# Tuning an antibody Fv against endoribonuclease L-PSP

The target was endoribonuclease L-PSP from Enterobacterales, and the binder was an antibody Fv. No binding measurements enter this account; every structure and effect is a prediction.

Target sequence: MKVRLLITSLFFSLINQANANVSRLNEGVVVKGNLPFSEAVKLNKTLYLSGQVGLVPATQKLIVGGISAESRQTMENISEVLTAHGYKLNDVVKCTVFLSNMKDSPSFNNVYKEYFKPEQLPARSTVAVNGLVMDAKVEVECFAAK

Starting design: VH: QVQLLESGAELARPGASVKLSCKASGYKSEHSIDQWVRQRPGQGLEWIGAINAYIGKIRYSQKFKGKATLTADTSSSTASMQLSSLASEDSAVYYCARREYGPIYWGQGTSVTVSS VL: DIQMTQSPSSLSASLGGKVTITCKANQDVDDAVAWYQHKPGKGPRLLIYYASALESGISSRFSGSGSGRDYSFSISNLEPEDAATYYCLQDLGFRLTFGGGTKLEIK

Backbone model:
């Protein structure tokens, strides 16, 4: 009787230890202040990034320069958040691109492809939306995996 | 804003090679595009080429293929241009430039003088 | 290939006056046009980017306008320090394209 109780207790302990490792990351790499979302969330080896716009970290204002400048700043912001958490752009597996005007898609693509080697392009969706935060022309949401 | 620190003036003989360097300070990006431009005396600005070292993309003006070789080291934020087989027409001021997101900012220029 | 046609190639103007320089692209460049001042012995100095945005620390005597293929740059209330060569630059993509330059002399 005593030996069966010890075996059962050990077995329950092993069963109860299979939990995912979740970290909510808020280093303030891009956005300063308190926002109702995390900058990134890491689940085991997968890093989920909040969407980024062309916000300049030093000024907290949208970059001036139209779709090309906003696209560059957006991709740089994504790269800086990745780097802060031990990832690189070549670890990105999926992005979603939100445009305030679909006519900007070619200009966005010209910038975007400067950030990925052709053999390392992530999966991607591109959509137009009615509006974006800060009246941005583009927002990009990515996640990375190792 | 980025500041570009170019290497010092070069005096070279015909047929020699020189290597110009450009180190960025301030904002640092692994994905920056480093530009090279020259101006010969009394002439306008000429685009030489550009490099994105992160993706391995290099482009040259047709005029400078075989003349210029671009490299960049993202860990030190340094771009370099080697000019080979120098001739008197290569005497010019050479500028590096780097995009800081939207705008492009320039170094002060490096004078290269080719004399016998 | 994108081409920028800048005119005039030279200007002479009086102190306190106004000048206008134009650049025409051979295709739509999505307002990716910048204007630079270039003086001997110095690197090109950014004045205007995105066709009309004034760079930080640059006098409001400098202005830019235009869209599509047609862009203009103006200097009002000319000062002696405005004597320089001015360039338009297309910076939409990887390759840069320059206008031919405009040499401005102040009488």
């Amino acid at each position: 009787m005593k030996v069966r109780l010890l075996i059962t207790s050990l077995f329950f302990s092993l069963i109860n230890q299979a939990n995912a490792n979740v970290s909510r990351l808020n280093e303030g790499v891009v956005v300063k202040g308190n926002l109702p979302f995390s900058e990134a969330v890491k689940l085991n080896k997968t890093l989920y990034l909040s969407g980024q716009v062309g916000l300049v970290p030093a000024t907290q204002k949208l970059i001036v320069g139209g779709i090309s400048a906003e696209s560059r700043q957006t991709m740089e912001n994504i790269s800086e958040v990745l780097t802060a958490h031990g990832y690189k752009l070549n670890d990105v597996v999926k992005c979603t691109v939100f445009l305030s005007n679909m006519k900007d898609s070619p200009s966005f693509n010209n910038v975007y492809k400067e950030y990925f080697k052709p053999e390392q392009l992530p999966a991607r969706s591109t959509v137009a939306v009615n509006g974006l935060v800060m009246d941005a022309k583009v927002e990009v949401e990515c996640f990375a995996a190792k | 804003q980025v500041q570009l620190l170019e290497s010092g003036a070069e005096l070279a003989r015909p047929g020699a090679s020189v290597k110009l360097s450009c180190k960025a300070s301030g904002y640092k990006s692994e994905h920056s595009i480093d530009q090279w431009v020259r101006q010969r005396p009394g002439q306008g600005l000429e685009w030489i080429g550009a490099i994105n070292a992160y993706i391995g993309k290099i482009r040259y003006s047709q005029k400078f293929k075989g003349k210029a070789t671009l490299t960049a080291d993202t860990s030190s934020s340094t771009a370099s241009m080697q000019l080979s087989s120098l001739a008197s027409e290569d005497s010019a001021v050479y500028y590096c430039a780097r995009r800081e997101y939207g705008p492009i900012y320039w170094g002060q220029g490096t004078s290269v003088t080719v004399s016998s | 290939d994108i081409q920028m046609t800048q005119s005039p190639s030279s200007l002479s103007a009086s102190l306190g006056g106004k000048v206008t320089i134009t650049c025409k692209a051979n295709q739509d460049v999505d307002d990716a046009v910048a204007w630079y001042q270039h003086k001997p012995g110095k690197g090109p100095r950014l004045l205007i980017y995105y066709a009309s945005a004034l760079e930080s620390g640059i006098s409001s005597r400098f202005s830019g306008s235009g869209s599509g293929r047609d862009y203009s740059f103006s200097i009002s209330n000319l000062e002696p320090e405005d004597a320089a060569t001015y360039y338009c630059l297309q910076d939409l993509g990887f390759r840069l394209t320059f206008g031919g330059g405009t040499k401005l002399e102040i009488k």

Heavy- and light-chain residues carry the prefixes H: and L:, and target residues have none. Numbering runs sequentially along each chain, not by an antibody scheme.

In the starting model, the heavy chain lay across two helical stretches. H:Y27, H:S29 and H:H31 hydrogen-bonded to E80, E76 and S79, respectively, while H:R99 sat against the like-charged R72. CDR-H2 gripped the segment from E114 to K117, and the light chain rested on the loop from V64 to G66. Each variant was built on and compared with the best design so far, called the template.

## 1. H:Y54W + H:K57N

In CDR-H2, H:Y54 leaned on L89 and H:K57 formed a salt bridge with E114. The predicted effect was strongly negative, leaving no reliable pose. Asparagine cannot supply the lysine's charge, though the bulkier tryptophan may also have contributed.

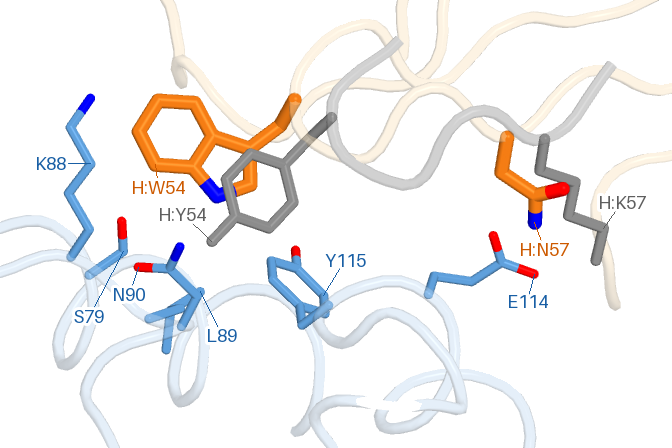
H:Y54W and H:K57N overlaid on the template pose near L89 and E114, with old side chains gray, new ones orange and target residues blue. Here and below, any dashes link polar atoms that lie close in one sampled model; some don't hold up in repeat predictions, and the text doesn't count them.

## 2. H:Y101F + L:L92I + L:G93Y

H:Y101, in CDR-H3, lay against Q73 and E76. In CDR-L3, L:L92 grazed S68 and R72, and L:G93 had no stable partner. Together the mutations had a large negative predicted effect, and the Fv could not be placed with confidence. Removing a hydroxyl beside polar residues or crowding CDR-L3 could have been responsible.

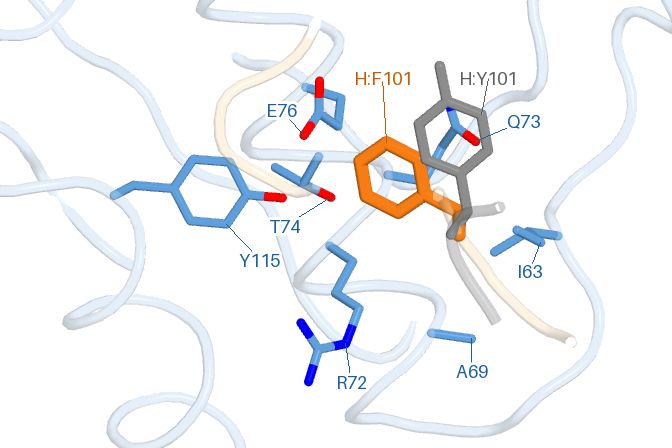
H:Y101F overlaid on the template pose beside R72, Q73 and E76.

## 3. H:N52H + H:R99Q + H:G102W

H:N52 hydrogen-bonded to the E114 backbone, H:R99 lay along R72, and H:G102 just reached I63 and A69. The predicted effect was sharply negative, with the pose uncertain. Any relief of charge repulsion was perhaps outweighed by disturbing the hydrogen bond or forcing tryptophan into a glycine's space.

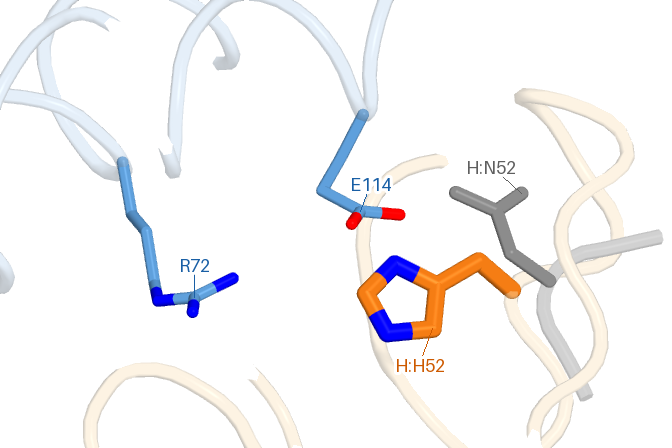
H:N52H overlaid on the template pose, with R72 and E114.

## 4. H:H31W + H:I33W + L:Y50S

H:H31, in CDR-H1, bonded to S79 and nestled against L89 and Y115. H:I33 brushed R72 and E114, while L:Y50 covered G65 and G66. This combination was strongly negative in the prediction and gave no dependable complex. The tryptophans may have overfilled the space along the helices.

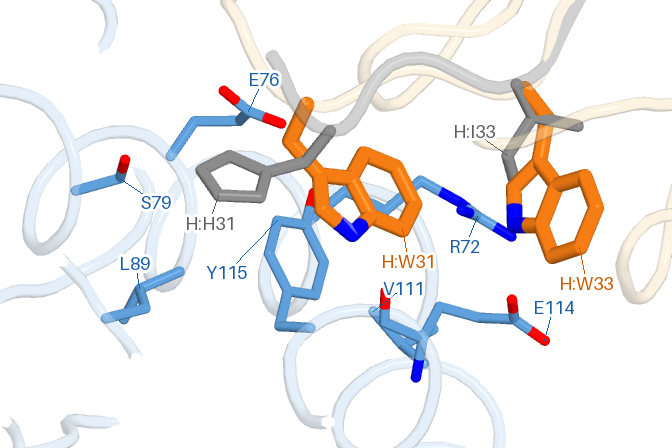
H:H31W and H:I33W overlaid on the template pose among R72, S79, L89, E114 and Y115.

## 5. H:E30S + L:F94Y

H:E30 made glancing contact with K88, and L:F94 rested on E114. A large negative effect was predicted, and no convincing pose emerged. The modest original contacts did not explain so large a loss.

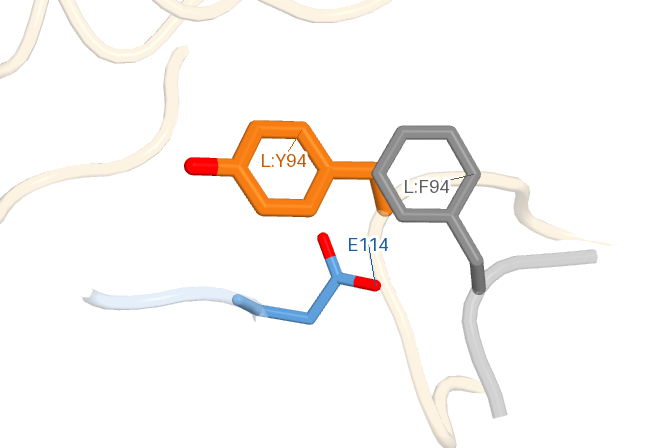
L:F94Y next to E114.

## 6. H:I55P + H:K57E

H:I55 fitted against E114, Y115, F116 and K117, beside the salt bridge from H:K57. The predicted effect was heavily negative, and the binding mode was unresolved. Glutamate would be expected to repel E114, and proline could have distorted CDR-H2.

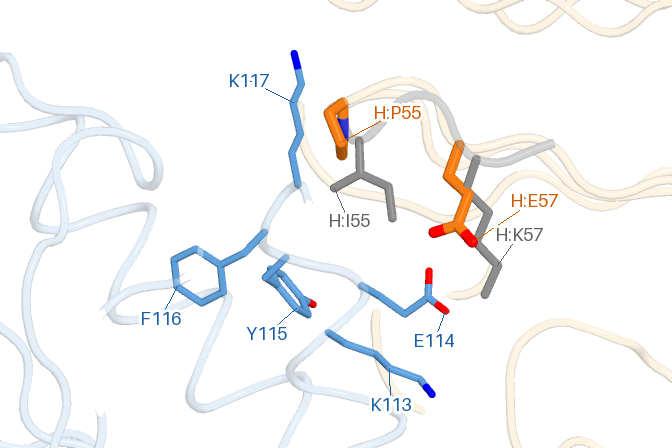
H:I55P and H:K57E overlaid on the template pose along K113 to K117.

## 7. H:K28T + L:A53V

H:K28 had no persistent target contact, and L:A53, in CDR-L2, touched V64. For this pair the predicted effect was strongly negative, without a trustworthy pose. Valine might have crowded V64, but the contacts offered no clear explanation.

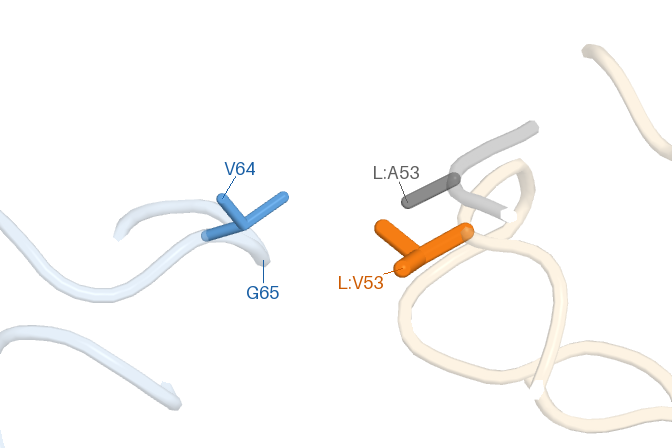
L:A53V beside V64 and G65.

## 8. H:Y54P + H:G102N

H:Y54 lay on L89, and H:G102 skimmed I63 and A69. The prediction showed a large negative effect and no settled placement. CDR-H3 may have needed glycine's small size or flexibility, although neither mutation was tested alone.

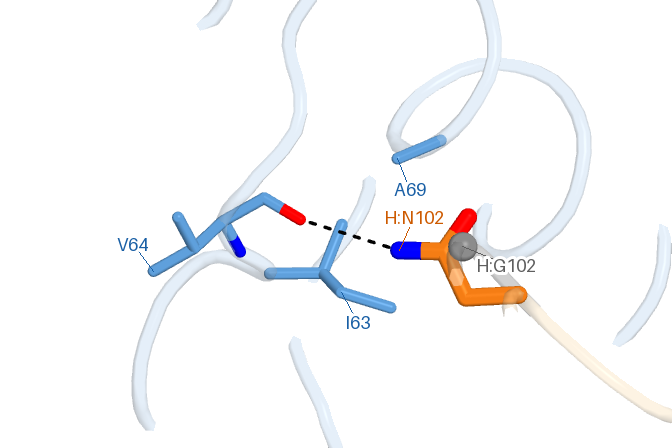
H:G102N near I63, V64 and A69.

## 9. H:K28G + H:Y101N + L:F94Y

H:K28 lacked a steady partner, H:Y101 contacted Q73 and E76, and L:F94 met E114. The predicted effect was steeply negative, with no credible pose. A short asparagine probably covered less of the helix, but L:F94Y, shared with variant 5, was also suspect.

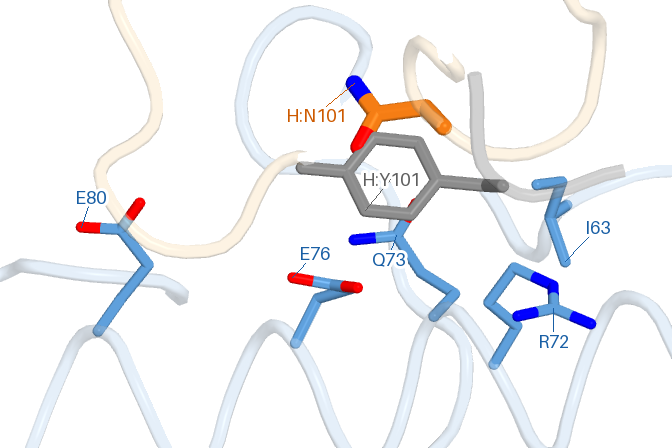
H:Y101N facing Q73, E76 and E80.

## 10. H:Y101R + L:D31N

H:Y101 sat over Q73 and E76, while L:D31, in CDR-L1, made no lasting contact. The predicted effect was strongly positive, and this variant became the template.

H:R101 lay along E76 and E80 and formed salt bridges with both. These glutamates are one helical turn apart, an acidic patch suited to a long cation, which neither phenylalanine nor asparagine had offered. L:N31 settled on G65 and hydrogen-bonded to its backbone, so either mutation could have contributed. Nearby, L:D30 traded its bond to S107 for the S68 backbone, and L:Y50 shifted from G65 to I63. H:I55 lost contact with Y115.

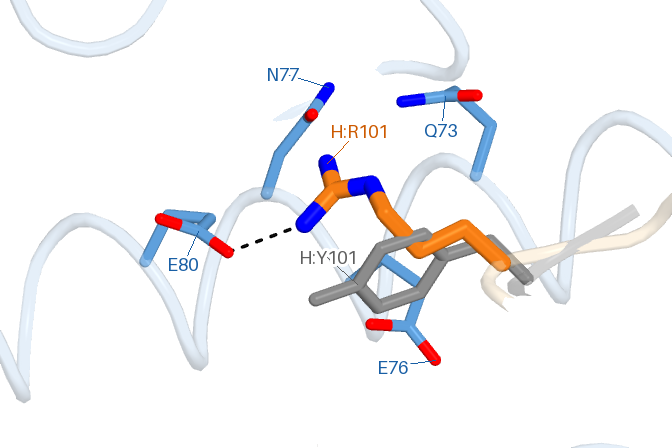
H:Y101R with Q73, E76, N77 and E80, the earlier binder overlaid on the variant's pose.

## 11. H:I55Y + L:A53F

H:I55 now contacted E114, F116 and K117, and L:A53 only grazed V64. These mutations produced a large negative predicted effect and an unreliable pose. Aromatic rings may have been too big for either site.

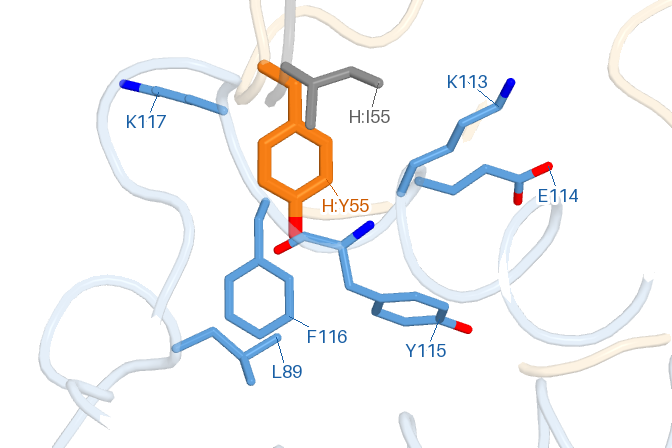
H:I55Y overlaid on the template pose near E114, Y115, F116 and K117.

## 12. L:Y50N + L:S52V

In CDR-L2, L:Y50 leaned on I63 and A69, and L:S52 lightly touched V64. The predicted effect was positive, and both mutations were carried forward.

L:N50 hydrogen-bonded to the V64 backbone, while L:V52 nestled against V64. Pairing an amide with the exposed backbone and a small hydrophobe with the valine apparently more than repaid the loss of the ring.

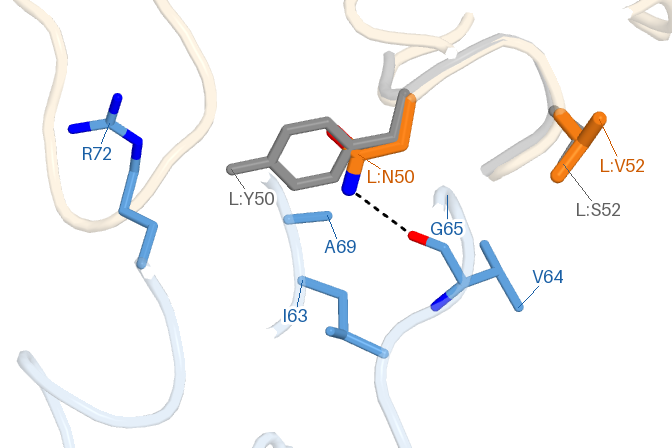
L:Y50N and L:S52V around I63, V64, G65 and A69.

## 13. H:Y54P + L:N31Y + L:G93S

By now H:Y54 merely brushed K117. L:N31 lay on G65 and bonded to its backbone, and L:G93 had no regular contact. A positive effect was predicted, making this the new template.

L:Y31 gave up the hydrogen bond but spread across G65 and G66, whose lack of side chains likely let the ring lie close. L:D30 gained contact with G66 and a bond to the I67 backbone. H:P54 still only brushed K117 and L:S93 found no partner, pointing to CDR-L1 as the likeliest source of the gain. Proline's tolerance here cast suspicion on H:G102N in variant 8, though the template had changed.

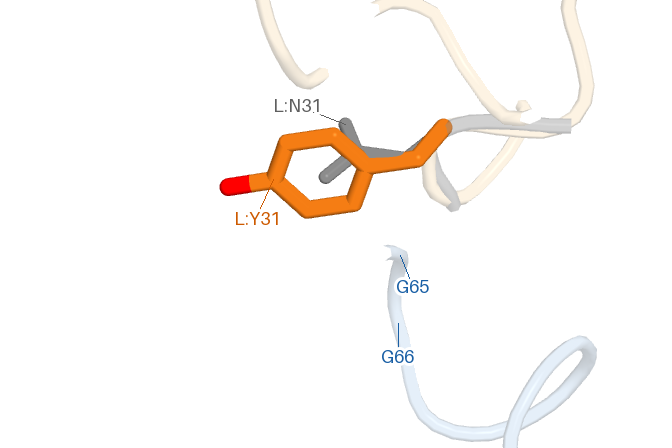
L:N31Y over G65 and G66.

## 14. H:Y27W + L:D30S

H:Y27 hydrogen-bonded to E80. L:D30 rested on G66 and bonded to S68 and to the backbones of I67 and S68. The predicted effect was negative, so the template was retained.

H:W27 had no steady contact, and L:S30 only skimmed G65, S68 and S107. L:Y31 lost G66, although H:H31 gained packing against S79. Both mutations removed hydrogen bonds, which probably explained the decline. Aspartate in particular suits the free backbone amides at the start of a helix.

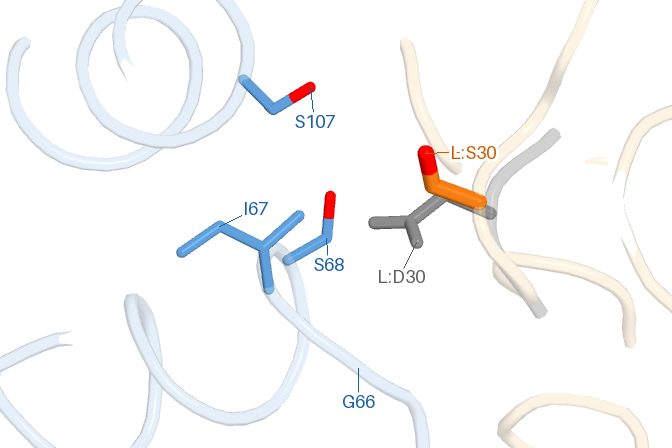
L:D30S near G66, I67, S68 and S107.

## The final design

Variant 13 was the best overall, with a confidently modelled interface and a strongly positive predicted effect relative to the start. It carried H:Y54P + H:Y101R + L:D31Y + L:Y50N + L:S52V + L:G93S.

Final design: VH: QVQLLESGAELARPGASVKLSCKASGYKSEHSIDQWVRQRPGQGLEWIGAINAPIGKIRYSQKFKGKATLTADTSSSTASMQLSSLASEDSAVYYCARRERGPIYWGQGTSVTVSS VL: DIQMTQSPSSLSASLGGKVTITCKANQDVDYAVAWYQHKPGKGPRLLIYNAVALESGISSRFSGSGSGRDYSFSISNLEPEDAATYYCLQDLSFRLTFGGGTKLEIK

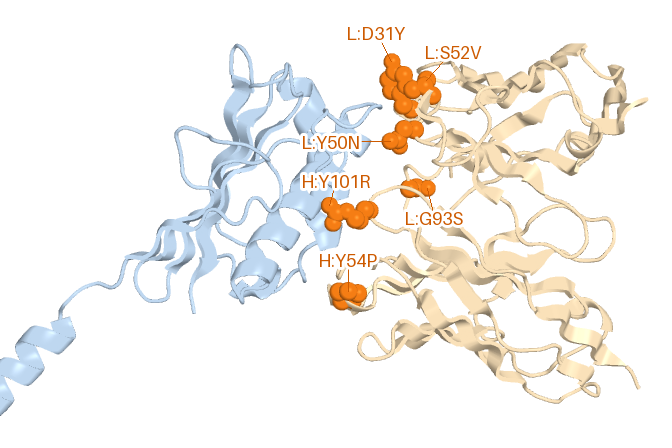
The final complex, with the target pale blue, the binder pale orange and side chains that differ from the start as orange spheres.

## What the target wanted

On the acidic helix, the predictions favored arginine at H:101 to span E76 and E80, supported by hydrogen bonds from H:Y27, H:S29 and H:H31. Around E114, they favored keeping the amide of H:N52, the aliphatic H:I55 and the positive H:K57.

Along V64 to S68, they favored reading the backbone with aspartate at L:30 and asparagine at L:50. An aromatic ring at L:31 covered the glycines, and a small hydrophobe at L:52 met V64.

They argued against removing or reversing the charge at H:57, giving up the hydrogen bonds at H:27 and L:30, and enlarging H:31, H:33, H:55, H:102 or L:53. Because mutations always came in groups, these position-by-position preferences remained inferences.